# Editing an antibody against a putative bacteriocin export ABC transporter

The target is a putative bacteriocin export ABC transporter of the lactococcin 972 group, from Bacillota. Its sequence here may cover just one domain.

Target sequence: MIQIDKITKTFGNRVILKDYSLEIHQNSFTVIAGPSGSGKSTLLNIMGLLDVPDSGNVTLLDQRNLKPFSRSASTMLRKHIGYLFQNFALVPEKTVEYNLKIAMEGYKHSKDAMIDALKQVGLPNILDQYVYQCSGGEQQRIAIARLLLKPCDLILADEPTGSLDEANKYLIFDLLKTLQKLGKTLVIVTHDPDLIAQADNVIYLET

Starting antibody Fv: VH: QVQLVQSGAEVKKPGASVKVSCKAFGYTFTNYDIHWVRQAPGQGLEWVGWIIVYNGKTNYAQKFQGRVTMTRDTSISTAYMELSRLRSDDTAVYYCARGFVLLGGMDIWGQGTMVTVSS VL: DIQMTQSPSSVSASVGDRVTIACRASESVYSLLNWYQQRPGKAPQLLIYAVSILESGVPSRFSGSGSGTDFTLTINSLQPEDFATYYCQQSRSNSPTFGGGTKLEIK

Computed backbone of the complex, before any changes:
Amino acid sequence: MIQIDKITKTFGNRVILKDYSLEIHQNSFTVIAGPSGSGKSTLLNIMGLLDVPDSGNVTLLDQRNLKPFSRSASTMLRKHIGYLFQNFALVPEKTVEYNLKIAMEGYKHSKDAMIDALKQVGLPNILDQYVYQCSGGEQQRIAIARLLLKPCDLILADEPTGSLDEANKYLIFDLLKTLQKLGKTLVIVTHDPDLIAQADNVIYLET
Amino acid sequence: QVQLVQSGAEVKKPGASVKVSCKAFGYTFTNYDIHWVRQAPGQGLEWVGWIIVYNGKTNYAQKFQGRVTMTRDTSISTAYMELSRLRSDDTAVYYCARGFVLLGGMDIWGQGTMVTVSS
Amino acid sequence: DIQMTQSPSSVSASVGDRVTIACRASESVYSLLNWYQQRPGKAPQLLIYAVSILESGVPSRFSGSGSGTDFTLTINSLQPEDFATYYCQQSRSNSPTFGGGTKLEIK
């Protein structure tokens, strides 16, 4: 799925990654762990075509060294990559329905498909609510429902439980494991010990 | 209408095989799992296995490993369960059920197929 | 495998009664616990999913609660059509399992 070969990334005089290699296998559940400032989000952004390394090679789905914002990178992001963010990346002043519809742009969609996706995350009657009226746990479940409405093979999650209480944290974690059961490949940045303990693979980054 | 329609009742002898079909209507077949659950007369529900319709990946209960095969044909929205080397204690009603993927509930059930294994 | 234990195995009650059915998992299933109703001679029907979410069309007299290993189905003001067998089912593991069932009989 992802092959990283001897990448180096610096910011100013700080070396974030040096001669770093890793492989993410298809259908794996991988957690990237480490202290703040260890390069977790930097590594995730490189995998997600939001940044490039200073040197080395990155291969995504057999496509090598895609440049952010290129046509090929935009196609990869549209067809294959889904994101989950700690801040949910929803439009809070719009309805749930609005937020799901924008994920379906360029794909056939229906109200029934949105209702089915929301049922799958335990929110069957929420379409007409404004997102700002939803709890953090509800907002993250809406974000997961949005992923079900677009094609993706690779899910990149940056602190997906970081804004959540304990009950919602476990629900979100279980939903992510279920996405792996469906054949998705997951790479999750977190410092949550419960998520780390249950990963197939854990990658520890050090400062 | 969302529904699952199963093939008709079967009477088999020990050692034979049975293949039960489950046709889906009214929803996008590839978006859900199909589970197979059986119920012997007077007994509770017993999970046999699931198939992920999207990719064809299966998982079977250990007691059925090596005797059960689950397949699907997405062109006709139909799932299949084949059980081989039948024994008298395989006599049961066999249900297919749609599983909604993330929370694992089985929200739509077929009508059931009675399989009777007798000499 | 995660073993699911239901109690009681049967219960007799009158119309209007409050009935409580327990389900216990051998290890945590978090919130991935579902309830089914099966009337005599019929296929099972999903009643509650994710512990407490009612399936569409299920009357509000049904409720579910619990977390982790201990779960409860409650029927407030029992009706004649509630005469059935009830099953819990976990979906946390790749091999879902059902409880043994609770048969609800009318006195």
């Amino acid at each position: 799925m992802i092959q990283i070969d001897k990448i180096t990334k610096t910011f100013g005089n700080r070396v974030i990654l040096k001669d770093y290699s890793l492989e993410i296998h298809q259908n794996s559940f991988t957690v990237i762990a480490g202290p703040s400032g260890s390069g977790k989000s930097t590594l995730l952004n490189i995998m997600g075509l939001l940044d490039v390394p200073d040197s080395g090679n990155v291969t995504l789905l057999d496509q090598r060294n895609l440049k952010p914002f290129s046509r090929s990178a935009s196609t990869m992001l549209r067809k294959h990559i889904g994101y989950l963010f700690q801040n949910f990346a929803l439009v809070p002043e719009k309805t749930v329905e609005y937020n799901l519809k924008i994920a379906m742009e360029g794909y056939k969609h229906s109200k029934d498909a949105m209702i089915d996706a929301l049922k799958q995350v335990g929110l069957p009657n929420i379409l007409d609510q404004y997102v700002y009226q939803c709890s953090g746990g509800e907002q993250q479940r809406i974000a997961i429902a949005r992923l079900l409405l677009k094609p993706c093979d690779l899910i990149l999650a940056d602190e997906p439980t970081g804004s959540l209480d304990e009950a919602n944290k476990y629900l979100i974690f279980d939903l992510l494991k279920t996405l792996q059961k469906l054949g998705k490949t997951l790479v999750i940045v977190t410092h949550d010990p419960d998520l780390i303990a249950q990963a197939d693979n854990v990658i520890y980054l050090e400062t | 209408q969302v529904q699952l329609v199963q093939s008709g009742a079967e009477v088999k002898k020990p050692g034979a095989s049975v293949k039960v079909s489950c046709k889906a209507f009214g929803y996008t077949f590839t978006n859900y799992d199909i589970h197979w659950v059986r119920q012997a007369p007077g007994q509770g529900l017993e999970w046999v296995g699931w198939i992920i319709v999207y990719n064809g990946k299966t998982n079977y209960a250990q007691k059925f490993q090596g005797r059960v095969t689950m397949t699907r044909d997405t062109s006709i929205s139909t799932a299949y369960m084949e059980l081989s080397r039948l024994r008298s204690d395989d006599t049961a009603v066999y249900y297919c059920a749609r599983g909604f993927v993330l929370l694992g509930g089985m929200d739509i059930w077929g009508q059931g197929t009675m399989v009777t294994v007798s000499s | 495998d995660i073993q699911m234990t239901q109690s009681p195995s049967s219960v007799s009650a009158s119309v209007g009664d409050r009935v409580t059915i327990a389900c216990r998992a051998s290890e945590s299933v978090y919130s991935l616990l579902n309830w089914y109703q099966q009337r005599p001679g019929k296929a099972p029907q999903l009643l509650i999913y994710a512990v407490s979410i009612l399936e569409s069309g299920v009357p509000s007299r049904f409720s579910g609660s619990g977390s982790g290993t201990d779960f409860t189905l409650t029927i407030n003001s029992l009706q004649p059509e509630d005469f059935a067998t009830y099953y819990c089912q976990q979906s946390r593991s790749n091999s879902p399992t059902f409880g043994g069932g609770t048969k609800l009989e009318i006195k």

The site is largely helical, with a hydrophobic patch of target Leu148, Leu175, Leu179 and Leu182 alongside polar Gln120 and charged Asp116, Lys119, Asp174 and Lys181. Antibody residues are always marked heavy or light, and numbering runs sequentially along each chain.

Each step edits the working design, the best one so far. All structures, gains, losses and ties described here are computed estimates, not measurements.

## 1. Heavy Y32N and light N94Y

Heavy Tyr32 in CDR-H1 hydrogen-bonds to target Asp116, while light Asn94 in CDR-L3 grazes target Lys181. With both edits in place, the antibody is predicted to bind about the same, and neither is kept.

Light Tyr94 rests against target Lys181, but heavy Asn32 loses the hydrogen bond and only brushes target Gln120. The gain and loss may cancel, or both may be minor.

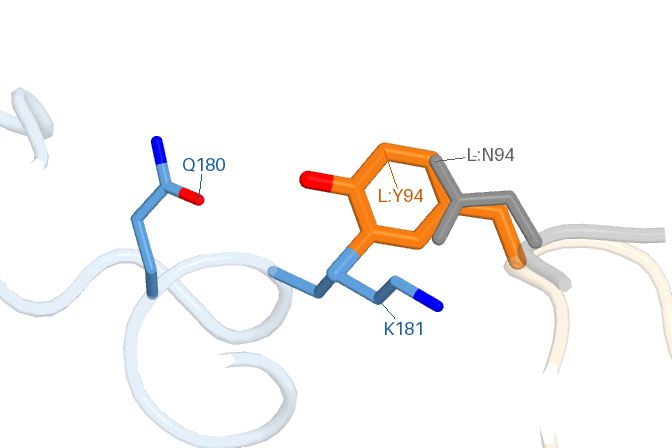
Light N94Y near target Gln180 and Lys181, with the old side chain gray, the new one orange and target residues blue. Each close-up shows one of several predicted models, with close polar atoms joined by dashes; the text follows the consensus of the predictions, so the two can differ.

## 2. Heavy I52Y and light S52D

Heavy Ile52 in CDR-H2 lies against target Lys181 and Leu182; light Ser52 in CDR-L2 has no stable contact. This variant is expected to bind better and becomes the working design.

Heavy Tyr52 meets target Leu182 and Lys184, hydrogen-bonding to the lysine, and heavy Tyr54 gains contact with target Pro151. A ring with a polar tip suits this border between hydrophobic and charged surface. Light Asp52 finds no partner, so the tyrosine is the likelier contributor, though it is not tested alone.

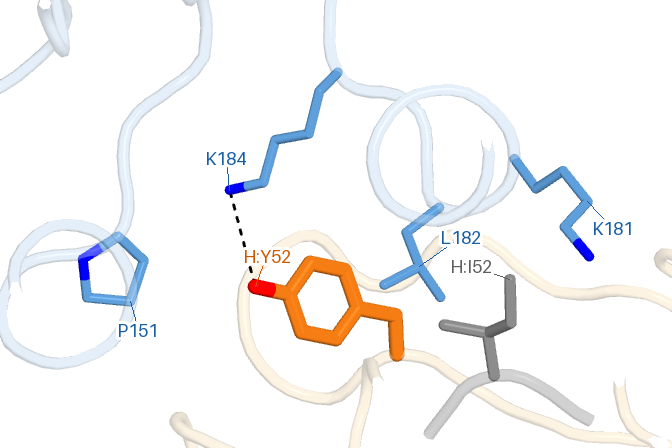
Heavy I52Y with target Pro151, Lys181, Leu182 and Lys184.

## 3. Heavy F100T, light S93Q and light N94D

Heavy Phe100 in CDR-H3 spans target Asp116, Lys119 and Gln120. In CDR-L3, light Ser93 skims target Lys181 and light Asn94 now leans on it. With these edits, the complex is predicted to form less readily, so they are dropped.

Heavy Thr100 reaches only target Gln120, light Gln93 has no lasting contact, and light Asp94 stays against target Lys181. Losing the broad aromatic face is one plausible cause.

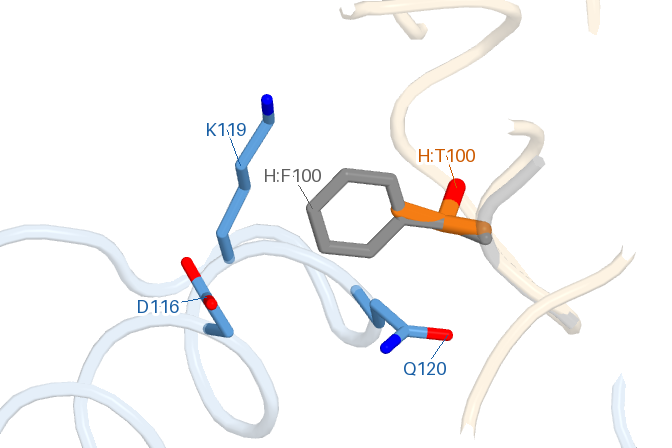
Heavy F100T with target Asp116, Lys119 and Gln120.

## 4. Heavy F100T and light R92E

The same heavy edit now accompanies a charge reversal at light Arg92 in CDR-L3, whose backbone hydrogen-bonds to target Lys181. Modelled binding is looser than the working design's, and the pair is set aside.

Light Glu92 keeps that bond and adds a salt bridge to target Lys181, while heavy Thr100 again loses target Asp116 and Lys119. The new charge pair apparently cannot repay what the edits remove.

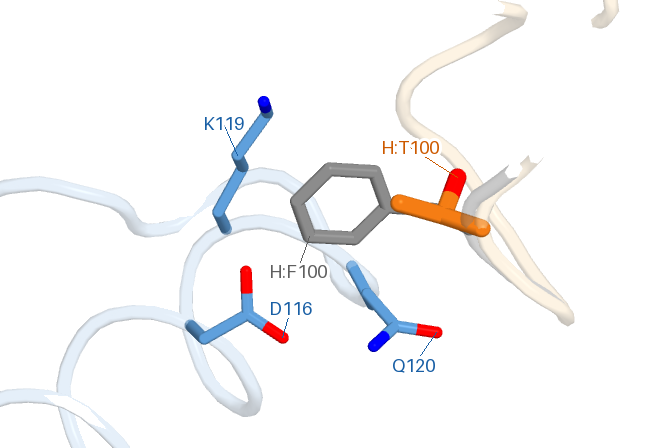
Heavy F100T beside target Asp116, Lys119 and Gln120.

## 5. Heavy Y52F and heavy F100E

Heavy Tyr52, hydrogen-bonded to target Lys184, loses its hydroxyl, and heavy Phe100, lying across target Asp116, Lys119 and Gln120, becomes an acid. With these edits in place, predicted binding is far worse, and both are discarded.

The antibody cannot be placed reliably, so its new contacts are unknown. Repulsion from target Asp116 and a missing hydrogen bond are possible causes.

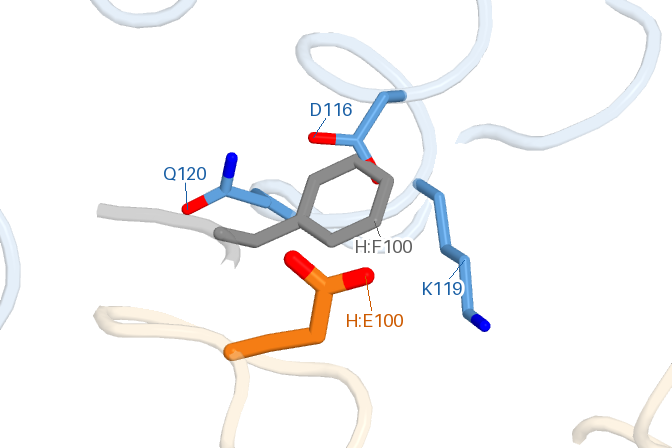
Heavy F100E with target Asp116, Lys119 and Gln120.

## 6. Heavy L102D, heavy L103E and light S31H

In CDR-H3, heavy Leu102 nestles among target Gln120, Leu148, Leu175, Thr178 and Leu179, and heavy Leu103 touches target Gln120, Val121 and Leu175. Light Ser31 in CDR-L1 grazes target Leu171. The variant is expected to bind far worse and is not kept.

No dependable binding geometry emerges. Burying carboxylates among leucines strips away their water without supplying a countercharge, which probably contributes.

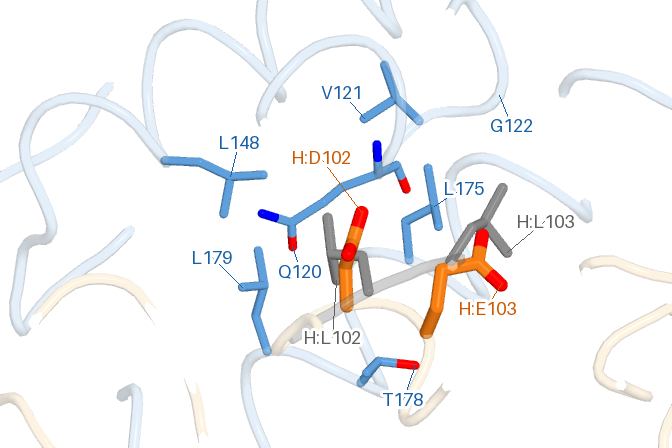
Heavy L102D and L103E, overlaid on the earlier design's pose, with target Gln120, Val121, Gly122, Leu148, Leu175, Thr178 and Leu179.

## 7. Light R92Y

Light Arg92, bonded through its backbone to target Lys181, now changes alone. After the edit, the complex is computed to form less readily, so arginine stays.

Light Tyr92 preserves the bond, but heavy Tyr52 stops packing against target Lys184 and heavy Lys57 loses a hydrogen bond to target Asn27. The local contact does not explain the decline; the effect may be indirect.

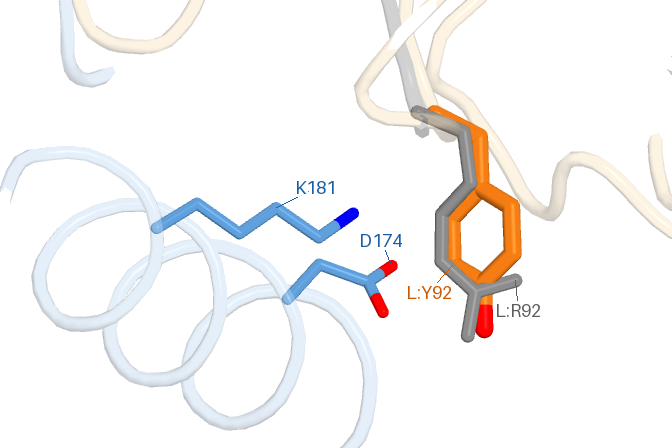
Light R92Y with target Asp174 and Lys181.

## 8. Heavy N31F and heavy Y52D

Heavy Asn31 in CDR-H1 just reaches target Leu148 and Pro151, while heavy Tyr52 engages target Leu182 and Lys184. Predicted binding is much looser than that of the working design, which stands.

The model settles on no trustworthy arrangement. Aspartate is probably a poor substitute for a ring against target Leu182, although the bulk of heavy Phe31 could also interfere.

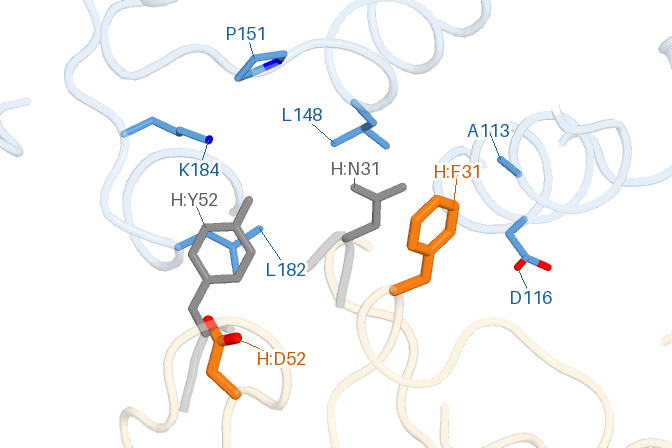
Heavy N31F and Y52D with target Ala113, Asp116, Leu148, Pro151, Leu182 and Lys184.

## 9. Light S91V and light N94D

In CDR-L3, light Ser91 has no regular target partner and light Asn94 rests on target Lys181. With both edits present, the antibody is predicted to bind worse, and neither carries forward.

Light Asp94 forms a salt bridge with target Lys181, while light Val91 remains unengaged. Heavy Tyr52, Tyr54 and Arg98 lose contacts with target Lys184, Pro151 and Asp116, respectively. A shift in the antibody's seating may outweigh the local gain.

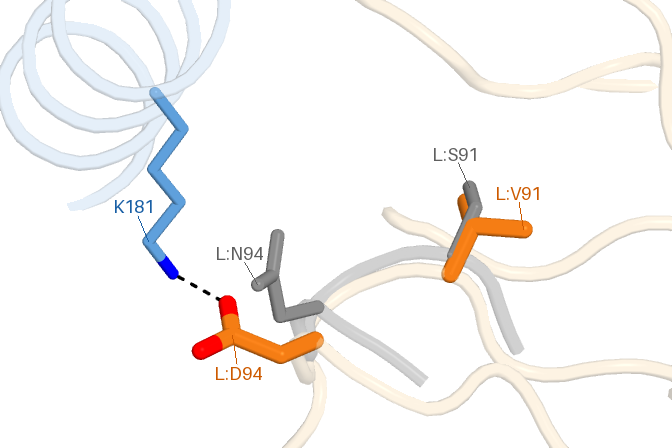
Light N94D and S91V near target Lys181, with the old binder overlaid on the new pose.

## 10. Heavy N55W, heavy F100K and light Y49W

Heavy Asn55 in CDR-H2 hydrogen-bonds to the backbone of target Leu182. Heavy Phe100 and light Tyr49, a framework residue, both touch target Lys119. This variant is expected to bind far worse and is dropped.

Its placement is too uncertain to read contacts. Heavy Lys100 might repel target Lys119, and either tryptophan might crowd the interface.

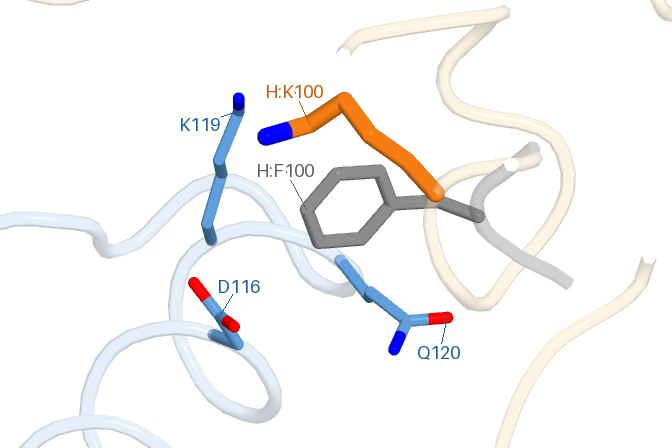
Heavy F100K, overlaid on the earlier design's pose, with target Asp116, Lys119 and Gln120.

## 11. Heavy D33N

Heavy Asp33 in CDR-H1 makes glancing contact with target Leu182. Upon this edit, the complex is predicted to form more readily, and the working design adopts it.

Heavy Asn33 touches the leucine just as lightly, so contacts do not explain the gain. A neutral amide may cost less than a carboxylate to shield from water beside a hydrophobic residue.

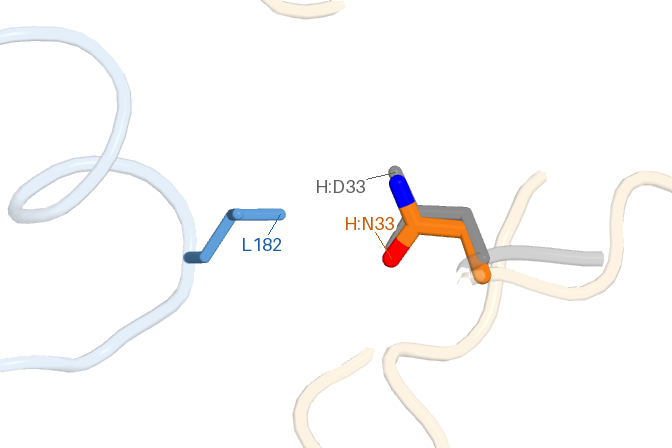
Heavy D33N with target Leu182.

## 12. Heavy L103Q, light Y30R and light S31M

Heavy Leu103 sits against target Gln120 and Val121, sharing a backbone hydrogen bond with the former. Light Tyr30 and Ser31 in CDR-L1 currently lack stable contacts. Modelled binding is tighter than the working design's, and all three edits carry forward.

Light Arg30 forms a salt bridge with target Asp174. Heavy Gln103 retains only its packing against target Gln120, and light Met31 stays free. The salt bridge is an appealing explanation, but these edits are not separated.

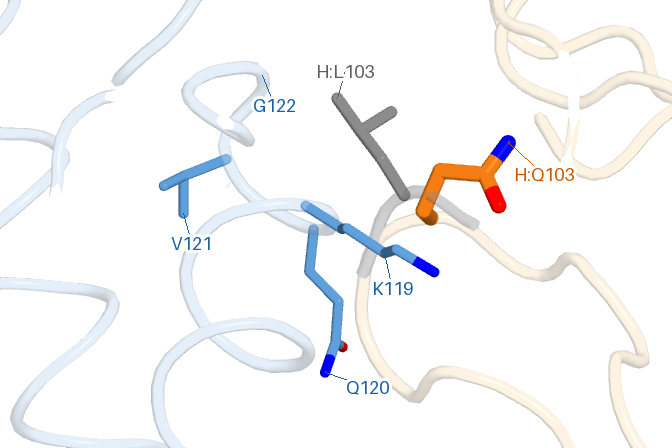
Heavy L103Q with target Lys119, Gln120, Val121 and Gly122.

## 13. Heavy V101P

Heavy Val101 in CDR-H3 touches target Leu182 and hydrogen-bonds through its backbone to target Gln120. With proline in place, predicted binding is about the same, so valine remains.

Heavy Pro101 keeps the leucine contact but loses the bond, consistent with proline lacking an amide hydrogen. A stiffer loop may compensate.

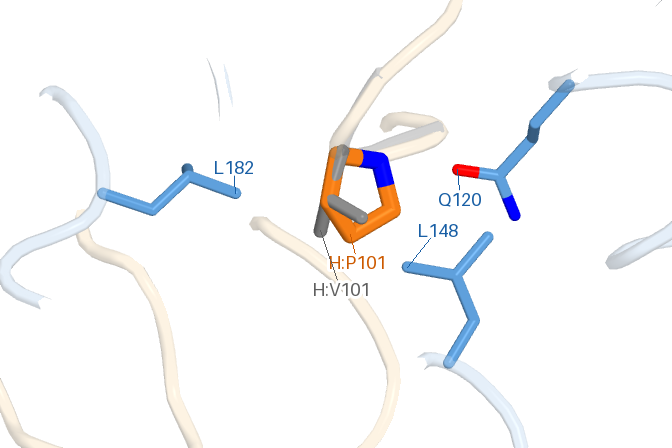
Heavy V101P with target Gln120, Leu148 and Leu182.

## 14. Heavy N31P, heavy Y52N and light R30H

Heavy Asn31 now rests on target Pro151, heavy Tyr52 holds target Leu182 and Lys184, and light Arg30 pairs with target Asp174. The variant is computed to bind far worse and is discarded.

Heavy Pro31 and Asn52 scarcely reach the target, and heavy Tyr54 loses contacts along target Pro151 to Asp153. Light His30 touches target Tyr170 but trades the salt bridge for a hydrogen bond. A loosened CDR-H2 is probably part of the cost.

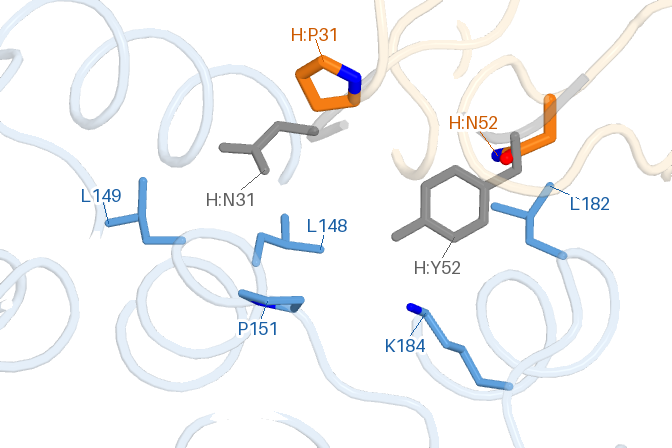
Heavy Y52N and N31P with target Leu148, Leu149, Pro151, Leu182 and Lys184.

## 15. Heavy N31R, heavy Y32R and light E55S

Heavy Asn31 contacts target Pro151, heavy Tyr32 hydrogen-bonds to target Asp116, and light Glu55 in CDR-L2 forms a salt bridge with target Lys119. After these edits, the complex is expected to form much less readily, and none is kept.

Heavy Arg31 bonds to the backbone of target Leu148 and heavy Arg32 pairs with target Asp116. However, light Ser55 releases target Lys119, and heavy Tyr52 loses target Lys184. These losses plausibly outweigh the new polar contacts.

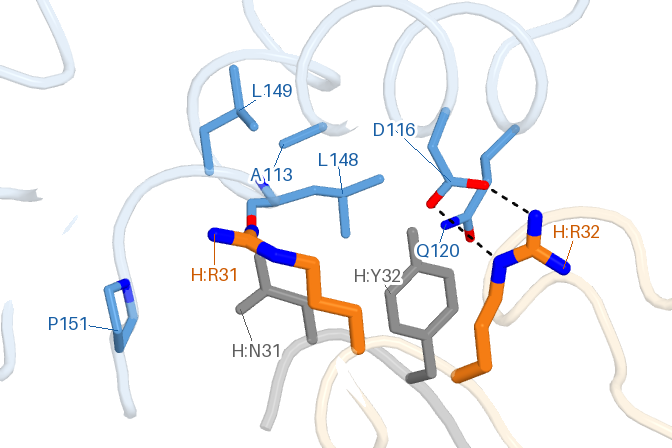
Heavy N31R and Y32R with target Ala113, Asp116, Gln120, Leu148, Leu149 and Pro151.

## 16. Heavy N55I

Heavy Asn55, hydrogen-bonded to the backbone of target Leu182, becomes hydrophobic. Predicted binding is looser than the working design's, so asparagine stays.

Heavy Ile55 lies against target Gly183 and Lys184, but its side chain cannot hydrogen-bond. Heavy Tyr54 also loses its bond to target Asp153, suggesting that the asparagine helps position CDR-H2.

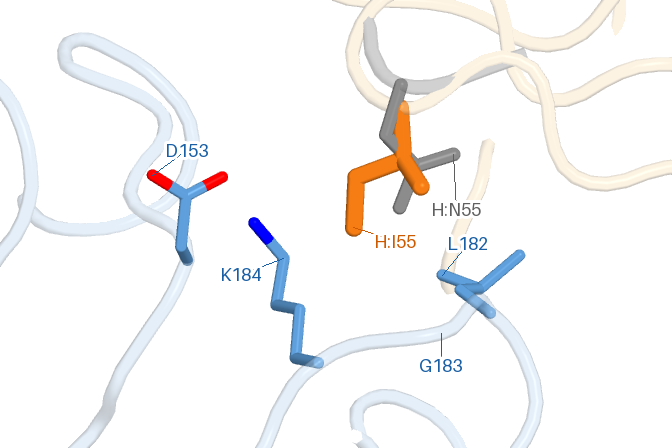
Heavy N55I with target Asp153, Leu182, Gly183 and Lys184.

## What the predictions favor

The best design is the one from step 12, predicted to bind far better than the start, with a confidently modelled interface. It carries heavy D33N, I52Y and L103Q, and light Y30R, S31M and S52D.

Final design: VH: QVQLVQSGAEVKKPGASVKVSCKAFGYTFTNYNIHWVRQAPGQGLEWVGWIYVYNGKTNYAQKFQGRVTMTRDTSISTAYMELSRLRSDDTAVYYCARGFVLQGGMDIWGQGTMVTVSS VL: DIQMTQSPSSVSASVGDRVTIACRASESVRMLLNWYQQRPGKAPQLLIYAVDILESGVPSRFSGSGSGTDFTLTINSLQPEDFATYYCQQSRSNSPTFGGGTKLEIK

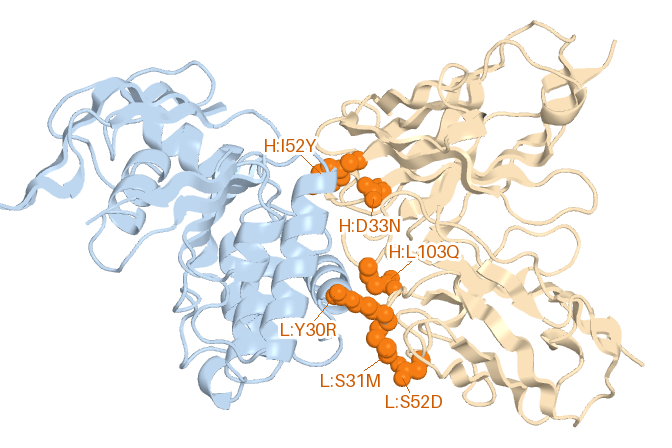
The final complex, with the target pale blue, the antibody pale orange and side chains that differ from the start as orange spheres.

The predictions favor a hydrophobic core in CDR-H3, with aromatic heavy Phe100 over target Asp116 and Gln120, and heavy Leu102 in the leucine patch. Heavy position 101 tolerates proline, and heavy 103 accepts glutamine alongside other edits. Around target Leu182 and Lys184, they favor a ring with a polar tip at heavy 52 and neutral amides at heavy 33 and 55. Of these three, only the amide preferences rest on single edits.

At the rim, the favored design pairs light Arg30 with target Asp174, light Glu55 with target Lys119, and heavy Arg98 with target Asp116. It also keeps light Arg92.

The predictions argue against acids in the leucine patch, small or charged residues at heavy 100, and replacing heavy Tyr52, though each lesson comes from combined edits. They also discourage accepting a new salt bridge at the expense of established heavy-chain contacts.